# Side-chain choices at a nanobody interface

The target is a nucleotidyltransferase substrate binding protein of the HI0074 family, from Bacillales.

Target sequence: MEALTIKQQHFLRQYKDWLDQVVEALALVVQFYRDGHEEQGDGLLSETIAGFERFGEENMTMRIIFGQEEERAQEWEQFQQHIYIGQDIPSLTDPIEKIAYITKETLPAFQRWRTIVEATLSET

Starting nanobody sequence: QVQLVESGGALVQPGGSLRLSCAASGFISSFRVLRWYRQAPGKEREWVAGIFNIGDITSYEDSVEGRFTISRDDARNTVYLQMNSLKPEDTAVYYCAAALKLPSGGTEDYWGQGTQVTVSS

The two are predicted to dock like this:
């Protein structure tokens, strides 16, 4: 068990609550695209992805929690690849392509990461 | 100027396999998104598969998932579409498309001329 401080545990709970909201937002983005509301879908996706700006490699708390163990660090890196790809999805030409990437790649990756965060919280 | 040239289209029997290639000029490592599209006679062009240059993240249109595989070889400046278990409904002109991120932050799309795939007994 990693020895996380009380501040780090509070940070992680807030981060997990944020991830719950993101998963819900991604489902709504897909609904916007399916309903022909591409601009609203693009806007929500862009805002959702931008919210992760402060939780990247430069965040010391993230590095302490997830960067110390090889397996966790690799999972975090894989998750961040989907954040980078998410920045580019609005620029794709076809809503069908956007839906496919989100439903088959982005959303599963965020759900997997959320499970990892939940497991990390349970170990404290 | 980026040019994309598709090759590998052929006549094949149902259940057969083909590999399409798309050779690109000039900008091997700059392609952000590479895609294949197809257009059957009398139909709208439809997206088939895409691949990002980060993480080998791919996605497929539902009807080809499990049968088609997109890949890229940056050293050869080429994108591939491996098509297995071909069906008559896969008959179409297949187009390669690439998206470049410009220094200005915008995106520029490039298209090939297409290669014909015909699946018929």

Nothing here is measured: every structure and every effect on binding is a prediction.

## CDR2 and its surroundings

What happens when G50E and F52G are made together in the binder's CDR2 loop, with residues numbered sequentially along each chain?

The pair is predicted to weaken binding. In the starting design, the Gly50 backbone hydrogen-bonds to target Tyr101, while Phe52 rests against target Ile85, Leu92 and Tyr101. The variant cannot be placed reliably, and either the added charge or the missing ring could be responsible.

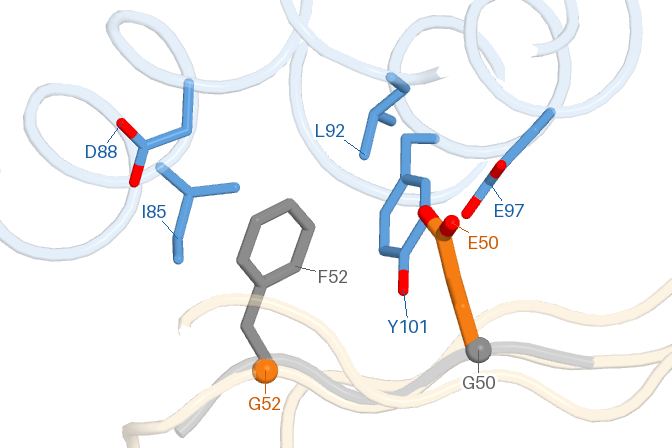
G50E and F52G are overlaid on the starting pose, with old side chains gray, new ones orange, and target residues, including Ile85, Leu92 and Tyr101, blue. Each close-up shows one of several predicted models, with close polar atoms joined by dashes; the text goes by what most predictions agree on, which may be fewer bonds.

How does F52Y fare on its own?

It is disfavored by the calculation. Tyrosine adds only a hydroxyl to the ring that meets target Ile85, Leu92 and Tyr101. Such a group is costly to bury without a partner, but with no dependable model of this complex, the cause stays open.

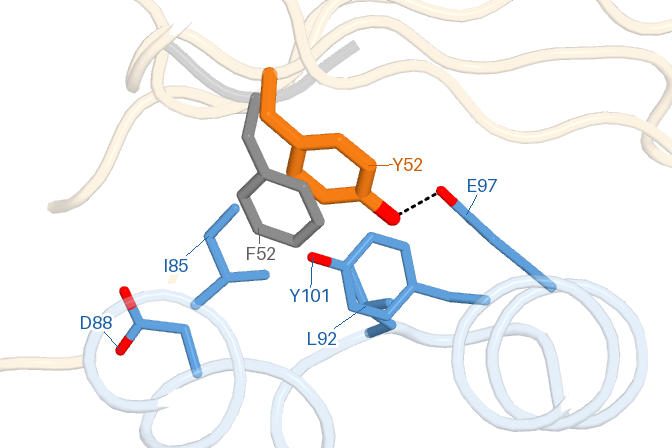
F52Y appears with target Ile85, Asp88, Leu92 and Tyr101.

What does I54V do?

The modelled interface improves. Binder Ile54 touches Gln81, Tyr84 and Ile85 on a target helix, and valine, one carbon smaller, keeps Gln81 and Tyr84 while giving up Ile85. It may simply fit that surface more comfortably. I54V joins the parent sequence, the best design so far, from which each new variant is made and against which it is judged.

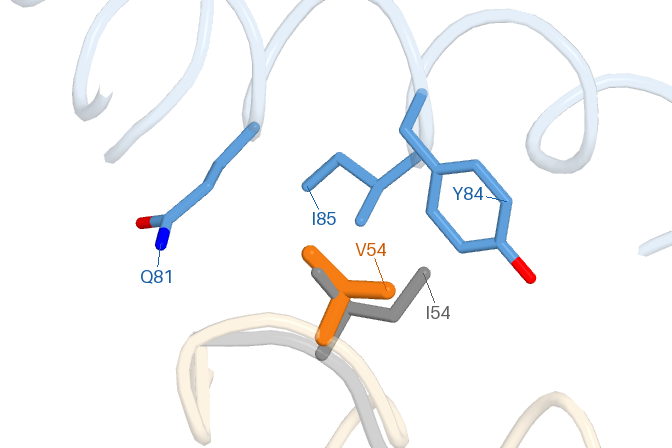
I54V is shown beside target Gln81, Tyr84 and Ile85.

Next door, what is the effect of G55T?

This variant is predicted to bind worse. Binder Gly55 only grazes target Gln81, whereas threonine lies against Gln81, Tyr84 and Ile85. Its neighbours adjust: binder Val54 loses target Gln81, and binder Arg32 gains a hydrogen bond to target Tyr84 but stops packing against Asp88. The new contacts seem not to repay the disturbance.

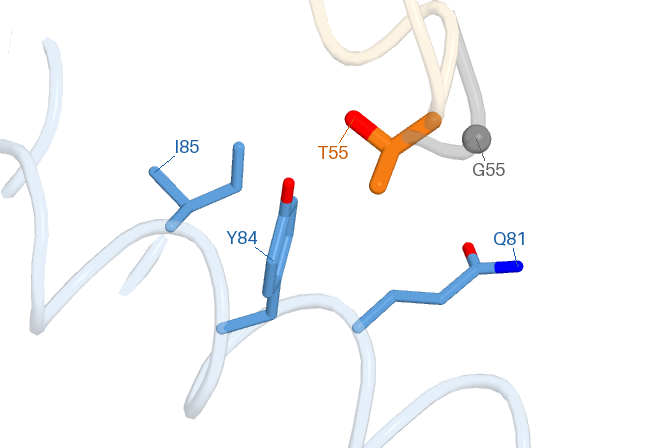
G55T faces target Gln81, Tyr84 and Ile85.

What comes of combining F31I, in CDR1, with F52Y?

The combination is predicted to strengthen binding, and both replacements enter the parent sequence. Binder position 31 makes no lasting target contact before or after. Tyr52 keeps target Ile85 and Tyr101 and trades Leu92 for Asp88, which it both touches and hydrogen-bonds. Binder Ser59 also gains contact with target Ala100.

A carboxylate is a good partner for a tyrosine hydroxyl, yet F52Y alone is disfavored in the starting design. Its value may depend on binder Ile31 or Val54, and neither new replacement can take sole credit.

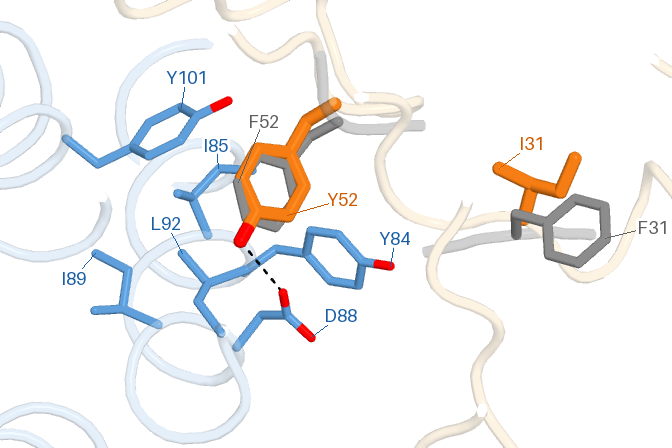
F52Y and F31I are pictured with target Ile85, Asp88, Leu92 and Tyr101.

How does the interface respond to G50L with V54M?

The modelled interface deteriorates sharply, leaving no trustworthy pose. Leucine may crowd the spot where the Gly50 backbone bonds to target Tyr101, and methionine may be too long for valine's place against target Gln81 and Tyr84. Their effects cannot be separated.

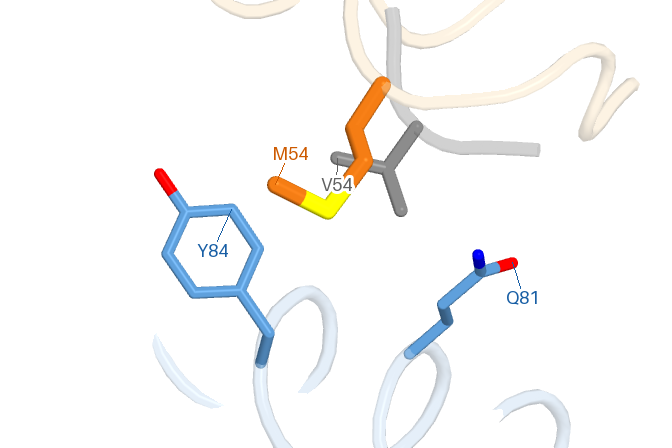
V54M is drawn next to target Gln81 and Tyr84.

What follows from Y52N?

Binding is predicted to be much weaker, and the binder's placement becomes uncertain. Asparagine can donate a hydrogen bond, but it is probably too short to reach target Asp88 as tyrosine does, and it has no ring to cover target Ile85 and Tyr101.

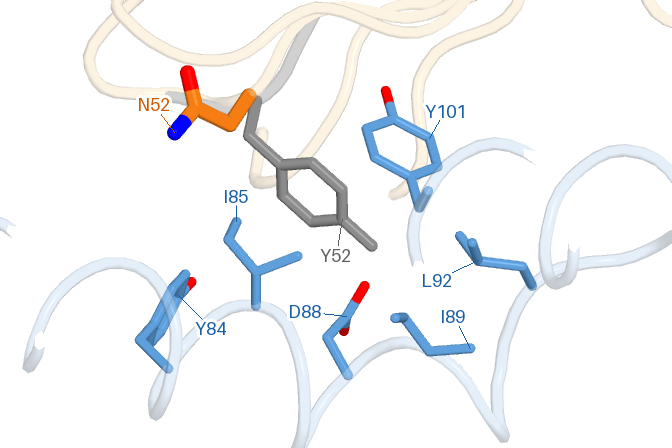
Y52N is overlaid on the parent pose near target Ile85, Asp88 and Tyr101.

## Arg35 and the CDR2 loop

How do R35K and G55Y perform together?

They are strongly disfavored by the calculation, which finds no convincing complex. Binder Arg35, in CDR1, hydrogen-bonds to target Thr93 and forms a salt bridge with Glu97. Lysine keeps the charge but lacks arginine's broad array of hydrogen-bond donors, while tyrosine adds bulk where Gly55 brushes target Gln81. Either could do the damage.

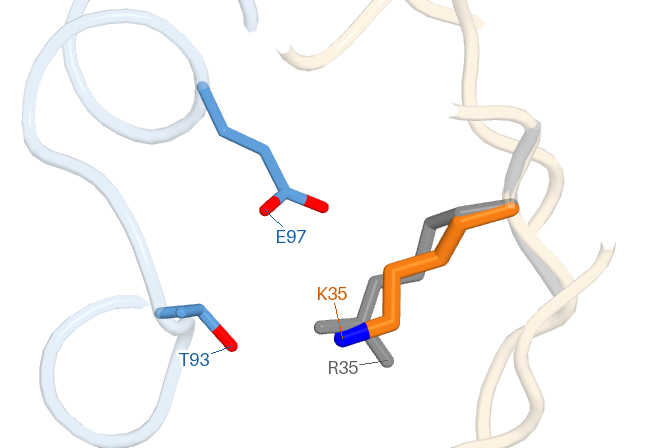
R35K is superimposed on the parent pose beside target Thr93 and Glu97.

What about G55H alone?

It is inferior by the score, although histidine turns a glancing touch on target Gln81 into packing and a hydrogen bond. The contacts do not explain this. Since threonine also loses here, the loop may need a backbone shape that glycine adopts most easily.

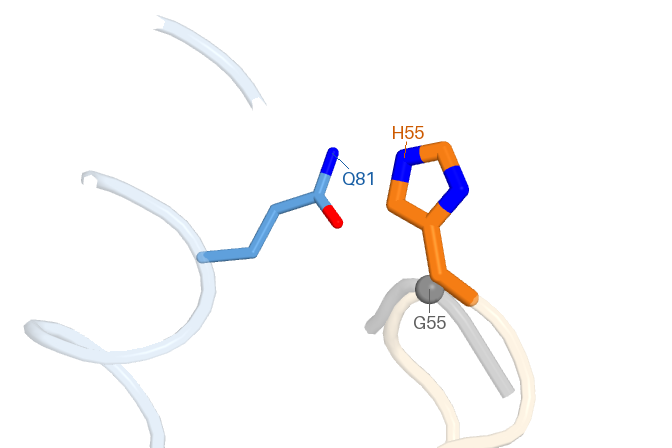
G55H is shown with target Gln81.

Where does pairing R35H with Y52N lead?

The variant is predicted to bind far worse and has no reliable pose. Histidine, short and mostly neutral, is unlikely to reproduce arginine's bonds to target Thr93 and Glu97, and asparagine removes the ring lying against target Ile85, Asp88 and Tyr101. Y52N is already very costly alone, so this says little about His35.

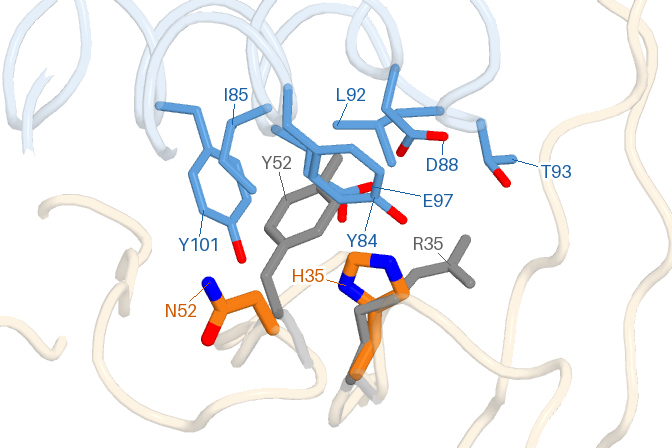
Y52N and R35H are laid onto the parent pose with target Ile85, Asp88, Thr93, Glu97 and Tyr101.

How does Y52I compare with the parent sequence?

It is far inferior by the score, with no settled placement. Isoleucine is hydrophobic, but it offers neither a flat ring for target Ile85 and Tyr101 nor a hydroxyl for Asp88. Together with Y52N, this suggests that aromatic shape matters here.

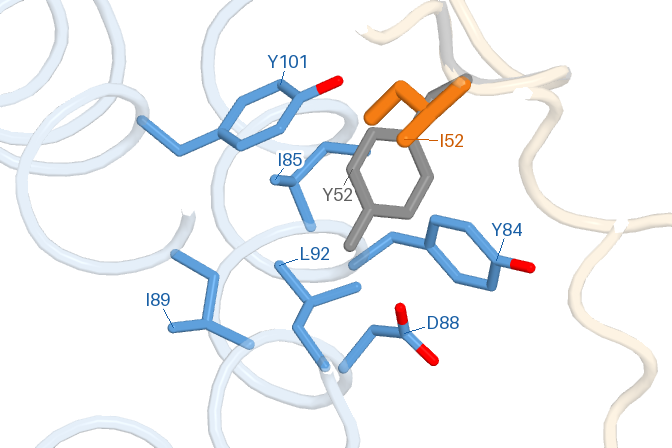
Y52I is set on the parent pose among target Ile85, Asp88 and Tyr101.

## Around target Ala100 and Tyr101

What is the result of I57G?

The replacement is predicted to weaken binding greatly. Binder Ile57, in CDR2, spans target Gln81, His82 and Ile85 as well as Tyr101 and Glu105. Glycine gives no credible pose, plausibly because it empties the space between these helical stretches and loosens the loop.

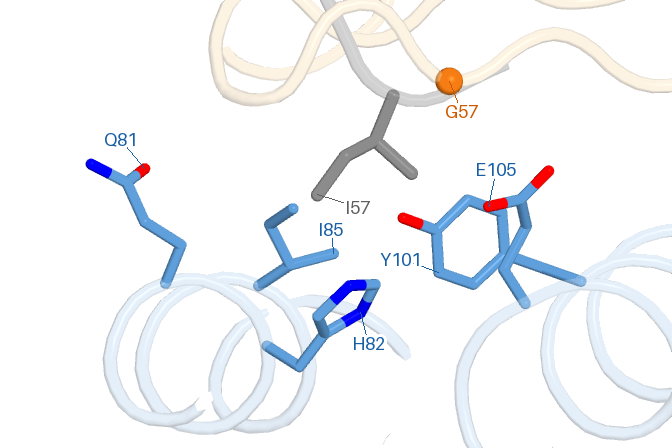
I57G appears amid target Gln81, His82, Ile85, Tyr101 and Glu105.

Further along CDR2, what does S59A change?

It is favored by the calculation and is carried into the parent sequence. Binder Ser59 touches target Ala100 and Tyr101 and hydrogen-bonds to the Ala100 backbone. Alanine keeps the packing without the bond. On this largely nonpolar patch, that bond may not repay the cost of stripping water from serine's hydroxyl.

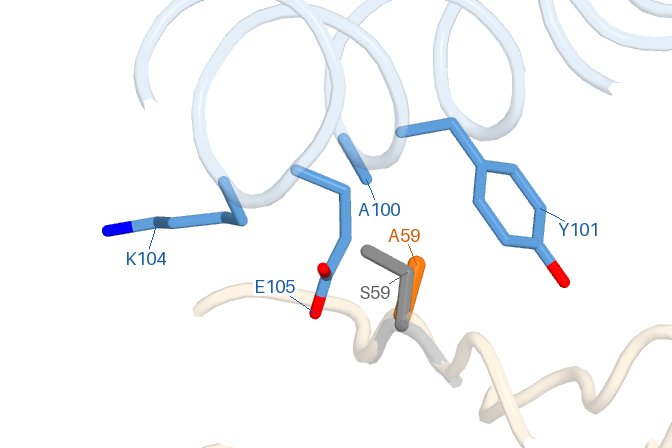
S59A is viewed with target Ala100, Tyr101, Lys104 and Glu105.

What happens with Y52F plus D56G?

The modelled interface deteriorates. Binder Phe52 still meets target Ile85, Asp88 and Tyr101 but cannot hydrogen-bond to Asp88, and binder Arg32 loses its bond to target Ser91. Binder position 56 has no persistent target contact in either form. The result fits a useful role for the hydroxyl, though extra flexibility from Gly56 could also contribute.

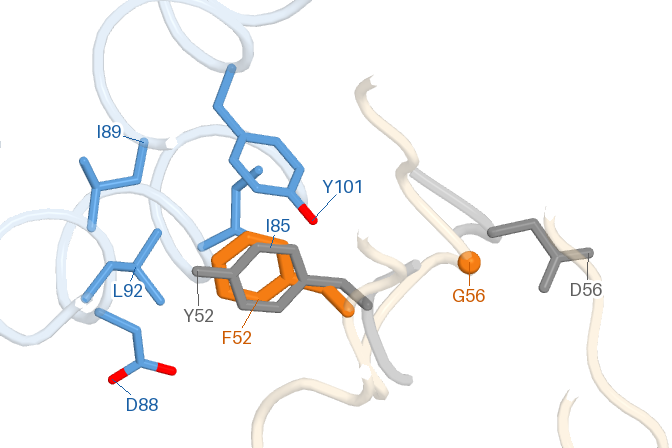
Y52F and D56G are displayed with target Ile85, Asp88 and Tyr101.

## The CDR1 arginines and position 59

How does R32Y affect the design?

It is predicted to bind much worse. Binder Arg32 lies against target Asp88, forms a salt bridge with it and hydrogen-bonds to Ser91. The tyrosine variant cannot be positioned with confidence, and losing the positive charge beside that acidic residue is a likely reason.

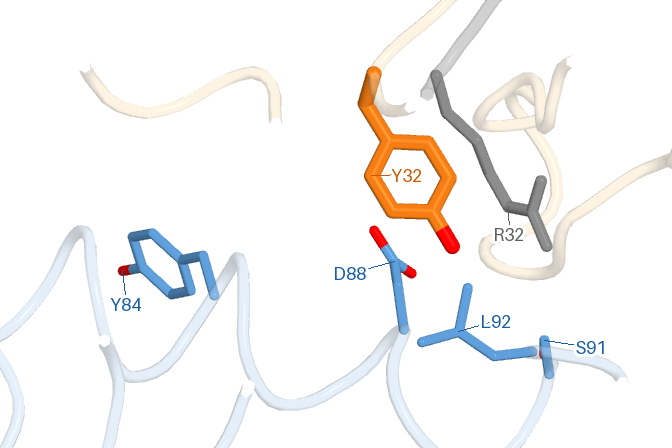
R32Y is shown near target Tyr84, Asp88, Ser91 and Leu92.

What does the calculation make of A59F?

It strongly disfavors the variant and yields no clear pose. The methyl group of binder Ala59 sits against target Ala100 and Tyr101, where there is apparently room for serine or alanine but too little for a phenyl ring.

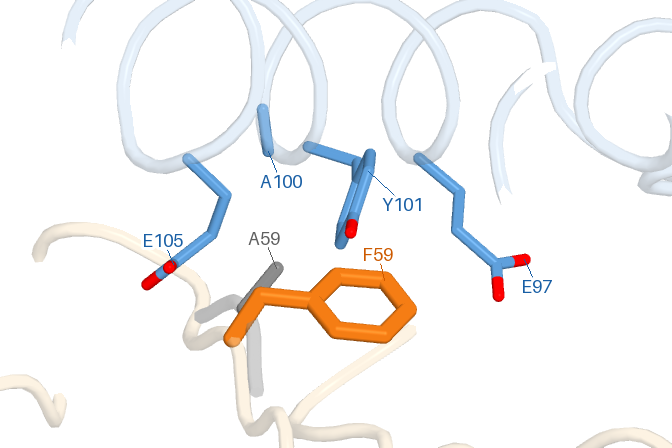
A59F is drawn with target Glu97, Ala100, Tyr101 and Glu105.

What is the effect of R35Q?

A large loss of binding is predicted, with no dependable arrangement of the two proteins. In the current parent sequence, Arg35 both packs against target Glu97 and pairs with its charge. Glutamine is polar but shorter and neutral, which suggests that charge, reach or both matter.

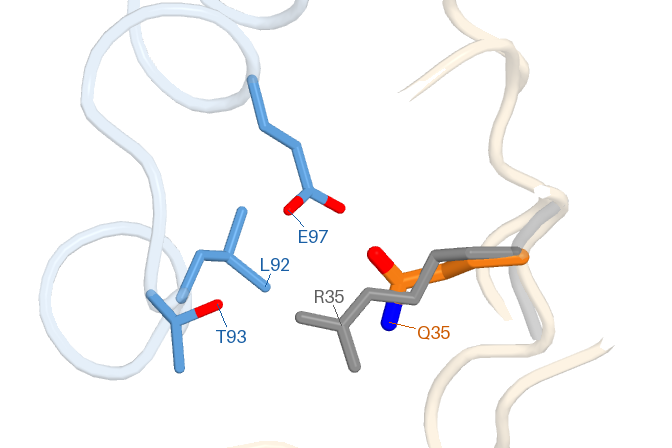
R35Q is overlaid on the parent pose by target Leu92, Thr93 and Glu97.

At the same position, how does R35P fare?

It is inferior by the score, so arginine stays. Proline scarcely reaches target Glu97, and the salt bridge is gone, which probably accounts for the decline. The contacts do not reveal why it costs less than glutamine.

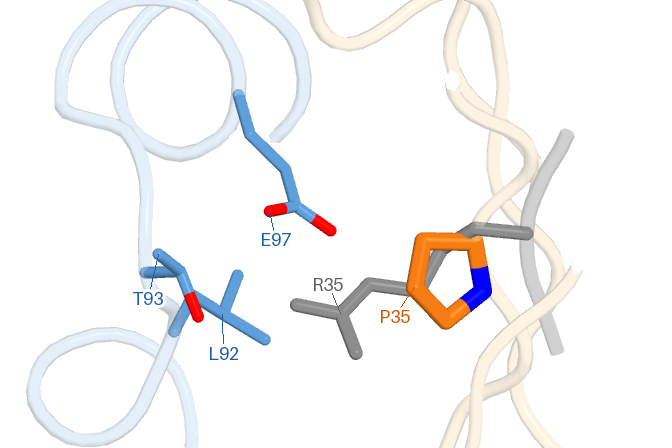
R35P is pictured beside target Leu92, Thr93 and Glu97.

## The interface as a whole

The best design carries F31I, F52Y, I54V and S59A. It is predicted to bind far better than the starting nanobody, and its interface is modelled with moderate confidence.

Final sequence: QVQLVESGGALVQPGGSLRLSCAASGFISSIRVLRWYRQAPGKEREWVAGIYNVGDITAYEDSVEGRFTISRDDARNTVYLQMNSLKPEDTAVYYCAAALKLPSGGTEDYWGQGTQVTVSS

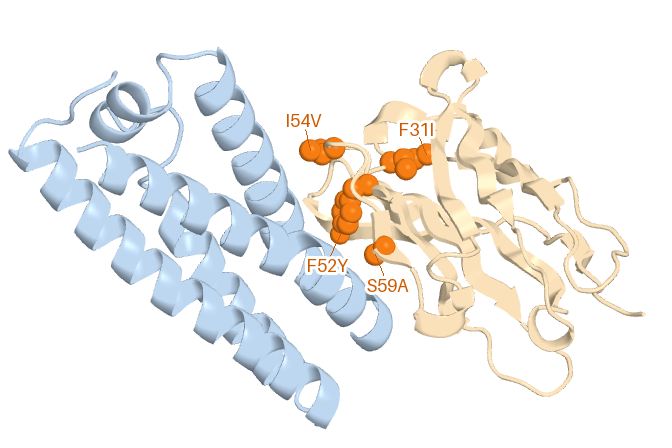
The whole complex shows the target in pale blue and the binder in pale orange, with side chains that differ from the start as orange spheres.

The predictions favor a binder that covers the nonpolar patch around target Ile85 and Tyr101 and matches the charges around it. At the centre, binder position 52 calls for an aromatic ring, in this sequence a tyrosine bonded to target Asp88, and position 57 for a substantial hydrophobic side chain such as isoleucine. Binder Arg32 and Arg35 pair with target Asp88 and Glu97, respectively. The framework adds Trp47 against target Glu97 and Ala100, and Glu65 against target Lys104, though no variant tests either.

Elsewhere the predictions favor small binder residues: valine at 54, alanine at 59 and glycine at 55. Glycine probably also suits position 50, changed only in paired replacements, whose backbone joins that of binder Ile51 in bonding to target Tyr101. The calculations argue against removing either arginine, stripping the ring from 52 or the side chain from 57, and adding bulk at 55 or 59. An extra contact is not by itself a predicted gain.